Antibody Fv designs against a YcfA-like protein

The target is a YcfA-like protein from Actinomycetes, possibly a single domain of it. Its site spans strands, loops and a helical face that carries both hydrophobic and charged side chains.

Target sequence: MGVNYPSMKSSDLLHILAHLGYIEDRRVGSHRRLKANGRPDLTFAFHDGQTVPPGLVRKILAKDVGLSEVEIREILK

Starting Fv: VH: QVQLQESGPGLVAPSQSLSITCTVSGFSLTDYNVNWVRQPPGKGLEWLGMIGTDDNASYNSALKSRLSISKDNSKSQVFLKMNSLHTDDTARYYCARENADALDYWGQGTTLTVSS VL: DIVLTQSPASLSASVGETVTITCRASGNIYDKLAWYQQKQGKSPQLLVYYADLLADGVPSRFSGSGSGTQYSLKINSLQPEDFGSYYCQHGYTDPSTFGGGTKLEIK

Backbone model:
């Protein structure tokens, strides 16, 4: 029972990250540095209208954030 | 069909200023960042800067004092200005759309020659 | 600024061979590494983004790999249209930078 990763708008991905506790620490040009207590720092470009493809959604949630499959399935419900 | 097209003066004298316009179609400048990249003849790619969907720009550290990037969202145009030109600025200048931290569509580029 | 060191600077290979080009970053770029192909006289074209995701329309003989500071582009079973120059670029922080390029020539 693997994870089916959707595509999503970048704004939807940013809402997921905010729900995980990420807040903007600082902005560097068009890139946002996001921090969350107990989670790795992220850099996320500000692209409100863009679609993030499934492979990239997977890499951000599973690899960059480091969520387990269980956690990801719960978030993507 | 995403397209970007650069338009510039072609030939400019040293010490003058460069202005290049990137006209985009098939996407909105409120949705995607646009980057500027140049390539001197026979050499590699050099990132010049970018302008974000929030109108903030960032620049190549070595060229920052001479560069200015701006845009007009309603005209679908991005502008590159470079002051105090010298012959080392001779290159092909590209604009490119940024998506997922990479440049997914490029213009064909426009050649700038800096010569007396 | 993050420096990308690309190797080799040039490479000769025959059609049908497999080649690997490397890109080393001076600091962690967290998989925010893209690869571009540039054929002589043409604009660059995106091949790989986020280290290992193929751009739309790119043949599966191209693959990216790596993490941290070490990244690679592999081209299996070279075709005549694959000869040209290859560049890596990071999109992790501003300023972005390109590697120095690799010229892939027919042997």
């Amino acid at each position: 029972m693997g994870v089916n990763y959707p595509s999503m708008k970048s704004s939807d991905l940013l809402h997921i990250l905010a729900h995980l506790g990420y807040i903007e620490d600082r902005r560097v040009g068009s890139h946002r540095r996001l921090k969350a207590n107990g989670r790795p720092d992220l850099t996320f470009a500000f692209h409100d209208g863009q679609t993030v493809p499934p492979g990239l959604v997977r890499k951000i949630l599973a690899k960059d954030v480091g969520l387990s499959e269980v956690e990801i399935r719960e978030i993507l419900k | 069909q995403v397209q970007l097209q650069e338009s510039g003066p072609g030939l400019v004298a040293p010490s003058q200023s460069l202005s290049i316009t990137c006209t985009v179609s098939g996407f909105s400048l409120t949705d995607y960042n646009v980057n500027w990249v140049r390539q001197p003849p026979g050499k590699g790619l050099e990132w010049l800067g970018m302008i974000g969907t929030d109108d903030n720009a960032s620049y190549n550290s070595a060229l920052k004092s001479r560069l200015s990037i701006s845009k007009d969202n309603s005209k679908s145009q991005v502008f590159l200005k470079m002051n105090s030109l010298h012959t080392d600025d001779t290159a092909r200048y590209y604009c490119a759309r940024e998506n997922a931290d990479a440049l997914d569509y490029w213009g064909q580029g426009t050649t700038l020659t800096v010569s007396s | 600024d993050i420096v990308l060191t690309q190797s080799p600077a040039s490479l000769s290979a025959s059609v049908g061979e497999t080649v690997t080009i490397t890109c080393r970053a001076s600091g962690n770029i967290y998989d925010k590494l893209a690869w571009y192909q540039q054929k002589q006289g043409k604009s660059p074209q995106l091949l790989v983004y986020y280290a290992d995701l193929l751009a739309d329309g790119v043949p599966s003989r191209f693959s990216g790999s790596g993490s941290g500071t070490q990244y690679s582009l592999k081209i299996n079973s070279l075709q005549p249209e694959d000869f040209g120059s290859y560049y890596c670029q990071h999109g992790y922080t501003d300023p972005s930078t390109f590697g120095g390029g690799t010229k892939l020539e027919i042997k």

Every structure and binding outcome here is predicted, and none is measured. Binder residues carry H: for the heavy chain or L: for the light, and target residues have no prefix. Numbering is sequential along each chain and follows no antibody scheme. Each design is made from the best so far, the incumbent.

The first design puts tyrosine in place of L:Asp52, a CDR-L2 residue salt-bridged to Lys59. It ranks far worse, and the starting Fv stays. The model cannot place this binder reliably, so there are no contacts to read, but losing the charge pair or adding bulk could be responsible.

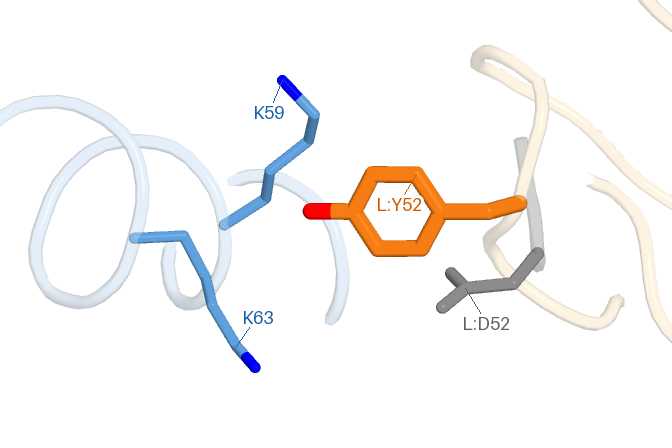
Tyrosine in place of L:Asp52 near Lys59 and Lys63, with the old side chain gray, the new one orange and target residues blue. These views use one predicted model apiece and draw its polar contacts as dashes; the description keeps to bonds found in a majority of the models.

In CDR-H3, tryptophan goes in place of H:Ala100, which only grazes Gln50 and Leu56. The swap is predicted to improve binding and is carried forward. The indole lies against Gln50, Val52, Pro53 and Leu56, probably burying a largely hydrophobic patch that a methyl group leaves open. L:Asp94 also gains a hydrogen bond to the Ser30 backbone.

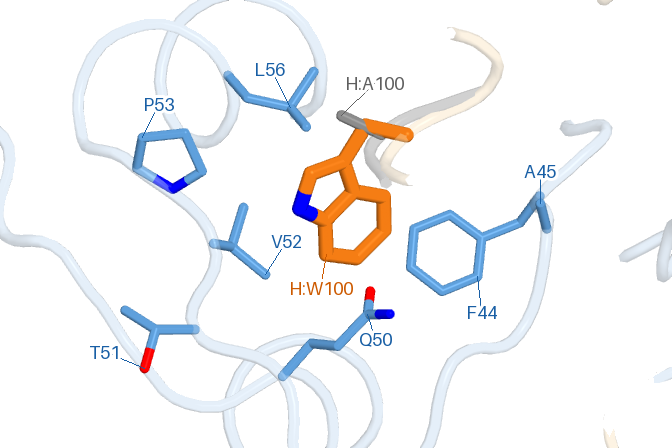
Tryptophan in place of H:Ala100, with Gln50, Val52, Pro53 and Leu56.

Next come aspartate in place of L:Tyr49, a framework residue brushing Pro53, and leucine in place of L:Tyr50, which rests on Leu56 and Lys59 and hydrogen-bonds to Lys59 and Asp64. The pair comes out far behind in the prediction and is dropped. No dependable complex emerges, and the cost of removing either ring cannot be separated.

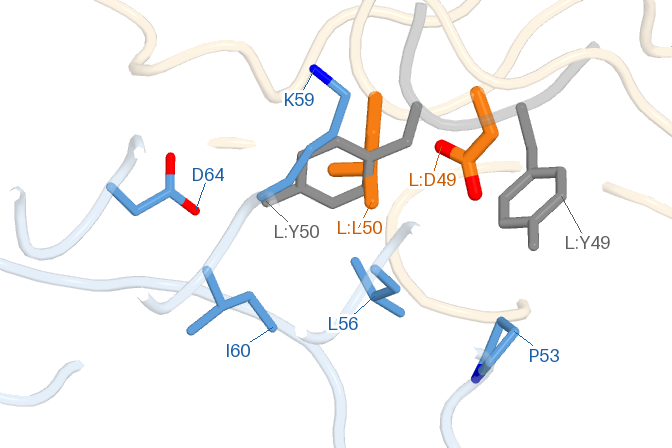
Aspartate in place of L:Tyr49 and leucine in place of L:Tyr50, with Pro53, Leu56, Lys59 and Asp64.

Lysine in place of H:Asp31 reverses a CDR-H1 charge at a residue with a backbone hydrogen bond to Gln50. The ranking hardly moves, so the incumbent stands. The bond survives, presumably because it does not depend on the side chain.

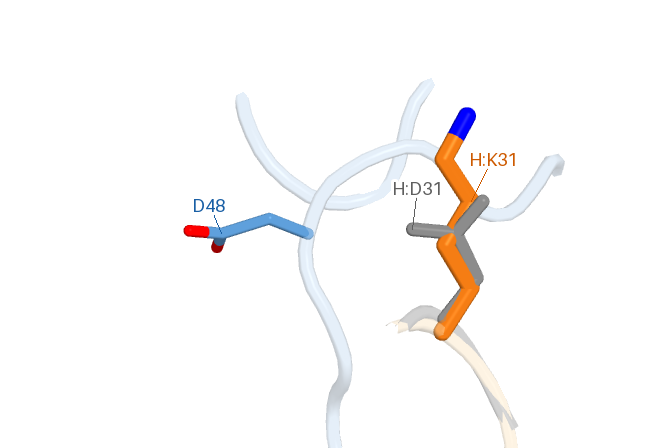
Lysine in place of H:Asp31, beside Asp48.

Another design has aspartate in place of H:Asn33, which lies against His47, and methionine in place of H:Asp101, which hydrogen-bonds to His31. It is more likely to bind, by the model, and becomes the incumbent. H:Asp33 settles against Gly29 and Ser30, bonding to the serine's backbone and side chain, while H:Met101 stretches across His31, Thr43, Phe44 and Ala45. Nearby hydrogen bonds rearrange, and L:Lys32 loses one to Thr43. The gain may come from the polar grip on the loop, the nonpolar cover on the strands, or both.

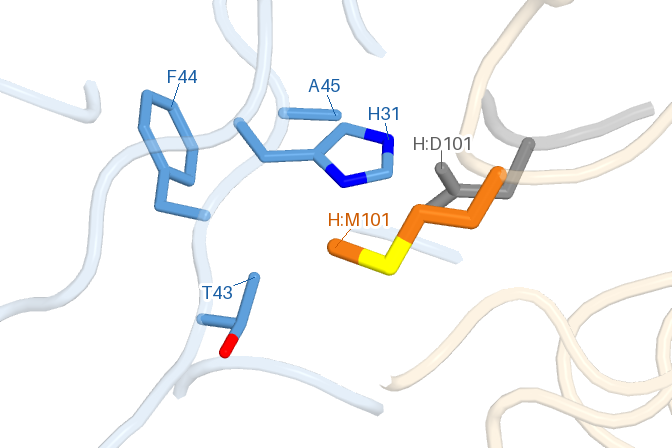
Methionine in place of H:Asp101, with His31, Thr43, Phe44 and Ala45.

Leucine in place of H:Tyr32, which contacts His47 and hydrogen-bonds to Gln50, is paired with asparagine in place of L:Asp52, the partner of Lys59. This ranks worse and is set aside. Leucine keeps His47 but loses Gln50, and the salt bridge becomes an ordinary hydrogen bond. Either loss could account for the drop.

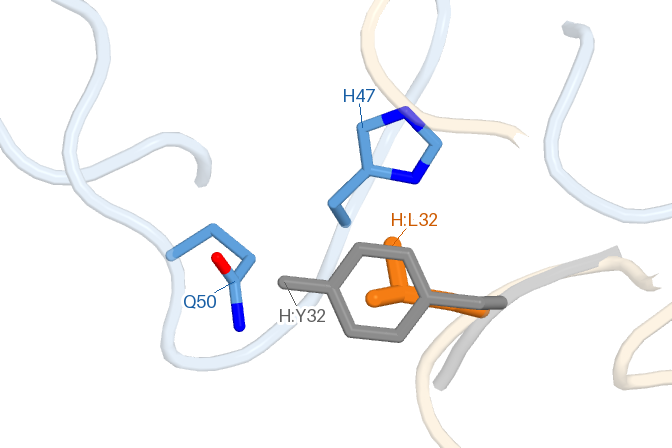
Leucine in place of H:Tyr32, with His47 and Gln50.

Glutamate then goes in place of H:Tyr32, against His47 and Gln50, with tryptophan in place of L:Tyr49, at the fringe of Pro53 and Leu56. Together they are predicted to impair binding greatly, and neither is kept. Glutamate hydrogen-bonds to both neighbours and tryptophan makes fuller contact, although H:Thr53 loses a bond to Gly29. The contacts explain so large a fall poorly; partly burying a charge where a ring sat is one possibility.

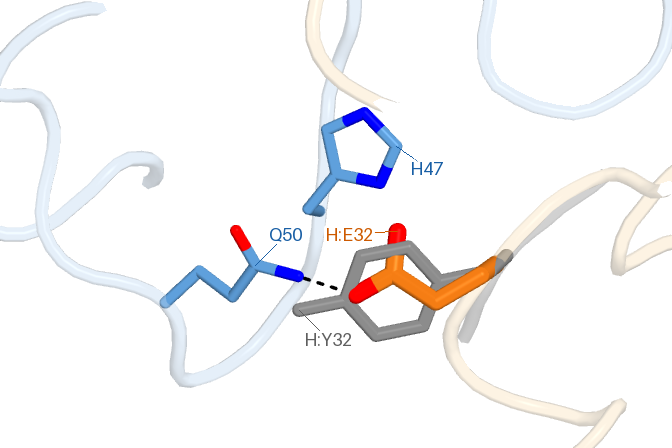
Glutamate in place of H:Tyr32, with His47 and Gln50.

Phenylalanine in place of L:Tyr49 removes just the hydroxyl from the ring that skims Pro53 and Leu56. The prediction is about level, and tyrosine stays. Phenylalanine makes no lasting target contact, suggesting that the hydroxyl contributes little.

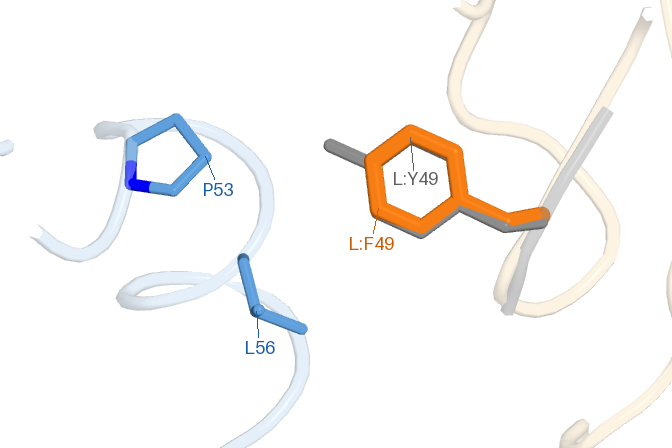
Phenylalanine in place of L:Tyr49, with Pro53 and Leu56.

Now phenylalanine goes in place of H:Tyr32, beside His47 and Gln50, and arginine in place of L:Lys32, a CDR-L1 residue salt-bridged to Asp64. The design comes out ahead in the prediction, and both swaps are kept. The ring holds both neighbours without its hydrogen bond to Gln50. Arginine keeps the bridge and also bonds to the Thr43 backbone. Its broad guanidinium group plausibly helps by serving two partners, though neither swap is tested alone.

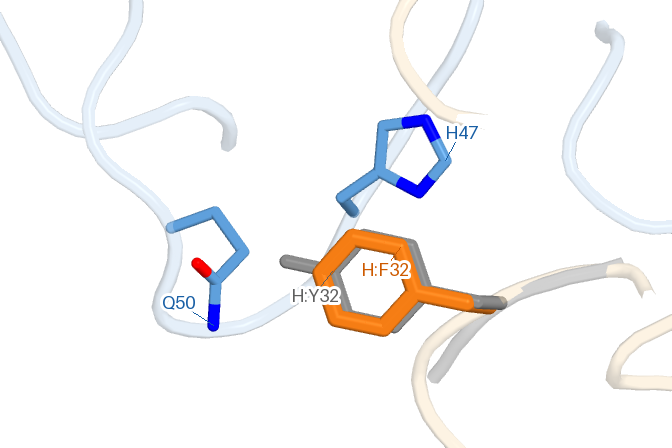
Phenylalanine in place of H:Tyr32, with His47 and Gln50.

Tryptophan in place of H:Phe32 enlarges the ring on His47 and Gln50, while threonine in place of H:Asp33 changes the residue holding Gly29 and Ser30. By the model this Fv is less likely to bind, so the incumbent remains. Tryptophan finds no new partner, threonine keeps only a side-chain bond to Ser30, and H:Asp31 and H:Trp100 lose backbone hydrogen bonds with His47. These losses seem to outweigh the contacts gained nearby.

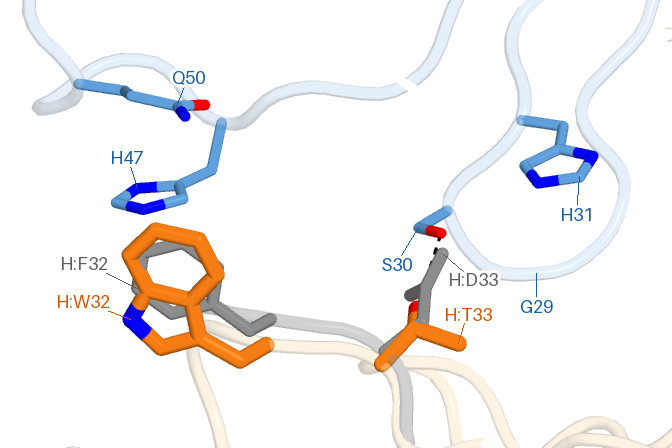
Tryptophan in place of H:Phe32 and threonine in place of H:Asp33, with Gly29, Ser30, His47 and Gln50.

The light chain next takes proline in place of L:Tyr49, just within reach of Pro53, and glutamine in place of L:Tyr50, which engages Leu56, Lys59 and Asp64. It ranks far worse and is discarded. Glutamine still meets Leu56 and Lys59, but the hydrogen bonds to Lys59 and Asp64 vanish, and H:Trp100 leaves Pro53. Those losses probably matter, and proline may also distort the entry to CDR-L2.

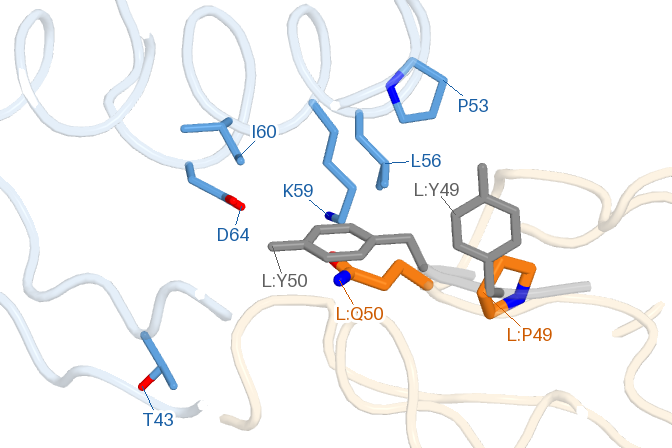
Proline in place of L:Tyr49 and glutamine in place of L:Tyr50, with Pro53, Leu56, Lys59 and Asp64.

Tyrosine returns in place of H:Phe32, against His47 and Gln50, alongside threonine in place of H:Met101, which covers His31 and Thr43 through Ala45. The prediction puts this far behind the incumbent. Tyrosine regains its Gln50 bond, but threonine scarcely reaches His31 and Ala45, and L:Tyr50 loses its bond to Asp64. Since earlier incumbents tolerate this tyrosine, the uncovered strand surface is the likelier cause.

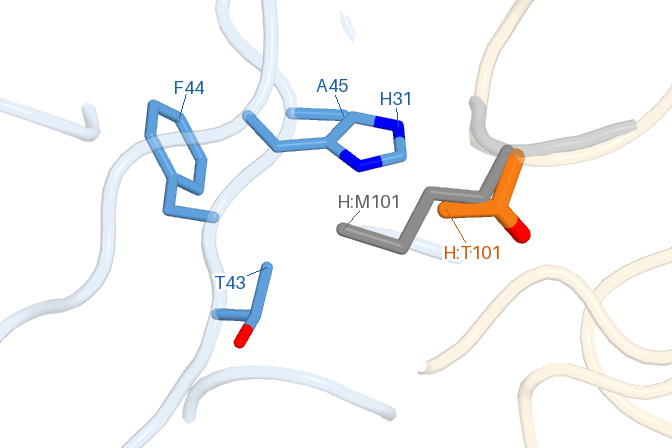
Threonine in place of H:Met101, with His31, Thr43, Phe44 and Ala45.

In CDR-L3, leucine goes in place of L:Asp94, which lightly touches Val28. Predicted binding is essentially unchanged, and the swap is not adopted. Leucine does sit against Val28, but that contact may be too peripheral to count.

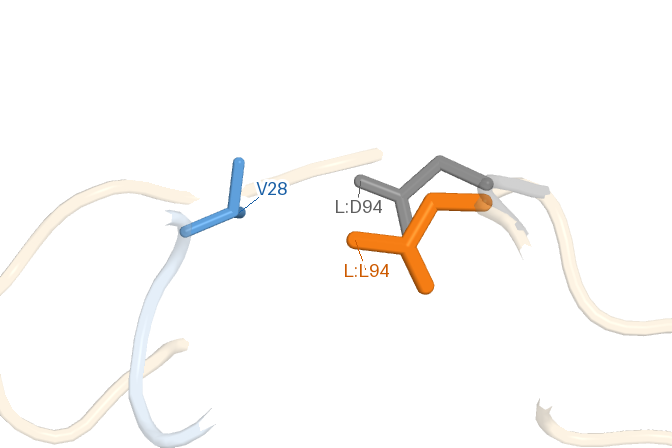
Leucine in place of L:Asp94, beside Val28.

Histidine in place of H:Trp100 shrinks the ring spanning Ala45, His47, Val52, Pro53 and Leu56, and lysine returns in place of L:Arg32, the link to Thr43 and Asp64. The combination ranks worse and is dropped. Histidine retains only Leu56 and the backbone bond with His47, lysine holds only Asp64, and L:Tyr50 loses its Asp64 bond. Less burial and fewer hydrogen bonds could both contribute.

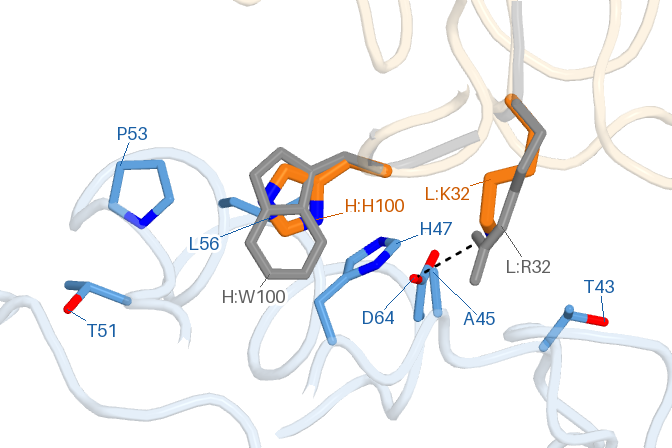
Histidine in place of H:Trp100 and lysine in place of L:Arg32, with Thr43, His47, Pro53, Leu56 and Asp64.

Leucine in place of H:Asn99 alters a CDR-H3 residue that only brushes His47. This single swap is predicted to improve binding and joins the incumbent. Leucine takes over the His47 contact from H:Phe32, and H:Trp100 gains Thr51. A nonpolar side chain probably covers the imidazole better than the amide does.

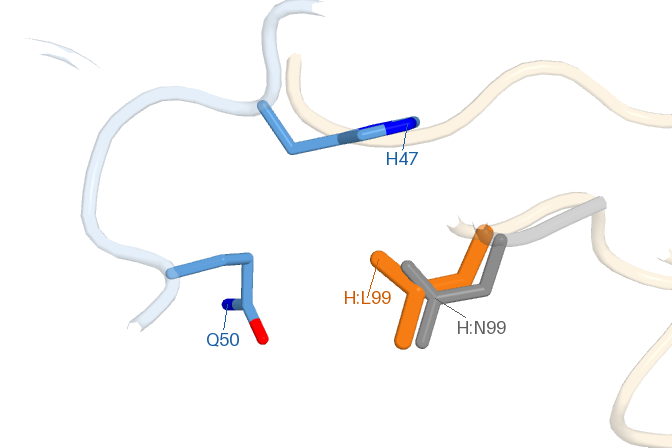
Leucine in place of H:Asn99, with His47 and Gln50.

CDR-L3 then takes phenylalanine in place of L:Tyr92, which rests on Thr43, and serine in place of L:Thr93, which grazes Arg33. The design ranks about the same, and the incumbent holds. Phenylalanine only skims Arg33 and Thr43, and serine has no persistent partner, so these contacts appear to carry little weight.

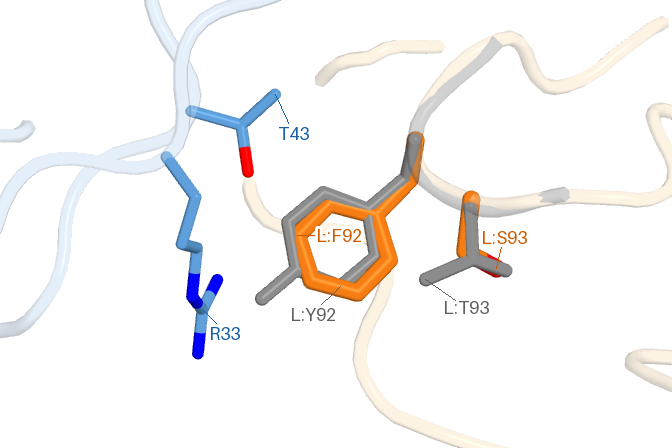
Phenylalanine in place of L:Tyr92 and serine in place of L:Thr93, with Arg33 and Thr43.

The best design overall carries H:Phe32, H:Asp33, H:Leu99, H:Trp100, H:Met101 and L:Arg32. It ranks far better than the start, with a confidently predicted interface.

Final Fv: VH: QVQLQESGPGLVAPSQSLSITCTVSGFSLTDFDVNWVRQPPGKGLEWLGMIGTDDNASYNSALKSRLSISKDNSKSQVFLKMNSLHTDDTARYYCARELWMALDYWGQGTTLTVSS VL: DIVLTQSPASLSASVGETVTITCRASGNIYDRLAWYQQKQGKSPQLLVYYADLLADGVPSRFSGSGSGTQYSLKINSLQPEDFGSYYCQHGYTDPSTFGGGTKLEIK

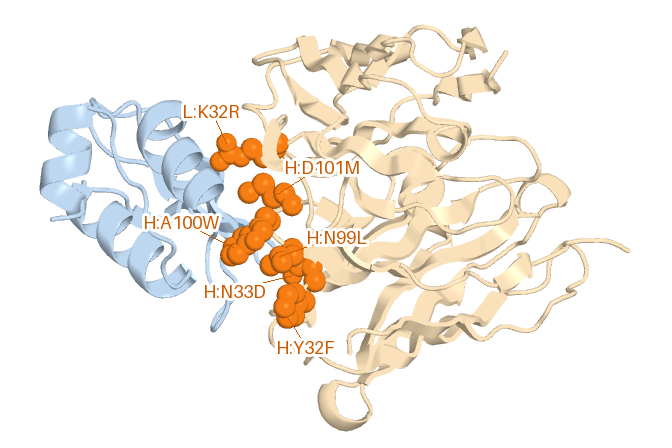
The whole final complex, with the target pale blue, the binder pale orange and side chains that differ from the start as orange spheres.

Against this target, the predictions favor a hydrophobic CDR-H3: H:Leu99 on His47, H:Trp100 over the patch around Val52, Pro53 and Leu56, and H:Met101 along the strands. Beside it they favor H:Phe32 against Gln50 and H:Asp33 accepting hydrogen bonds from Ser30, though both rest on paired swaps. On the helical face, the favored designs match charges, with L:Asp31 and L:Asp52 facing the lysines and L:Arg32 facing Asp64, while L:Tyr50 supplies both a ring and a hydroxyl.

The predictions argue against smaller polar replacements for H:Trp100 or H:Met101, nonaromatic ones for H:Phe32, and giving up L:Tyr50 or the charge of L:Asp52, again mostly on paired evidence. The swaps tried in CDR-L3 make little predicted difference.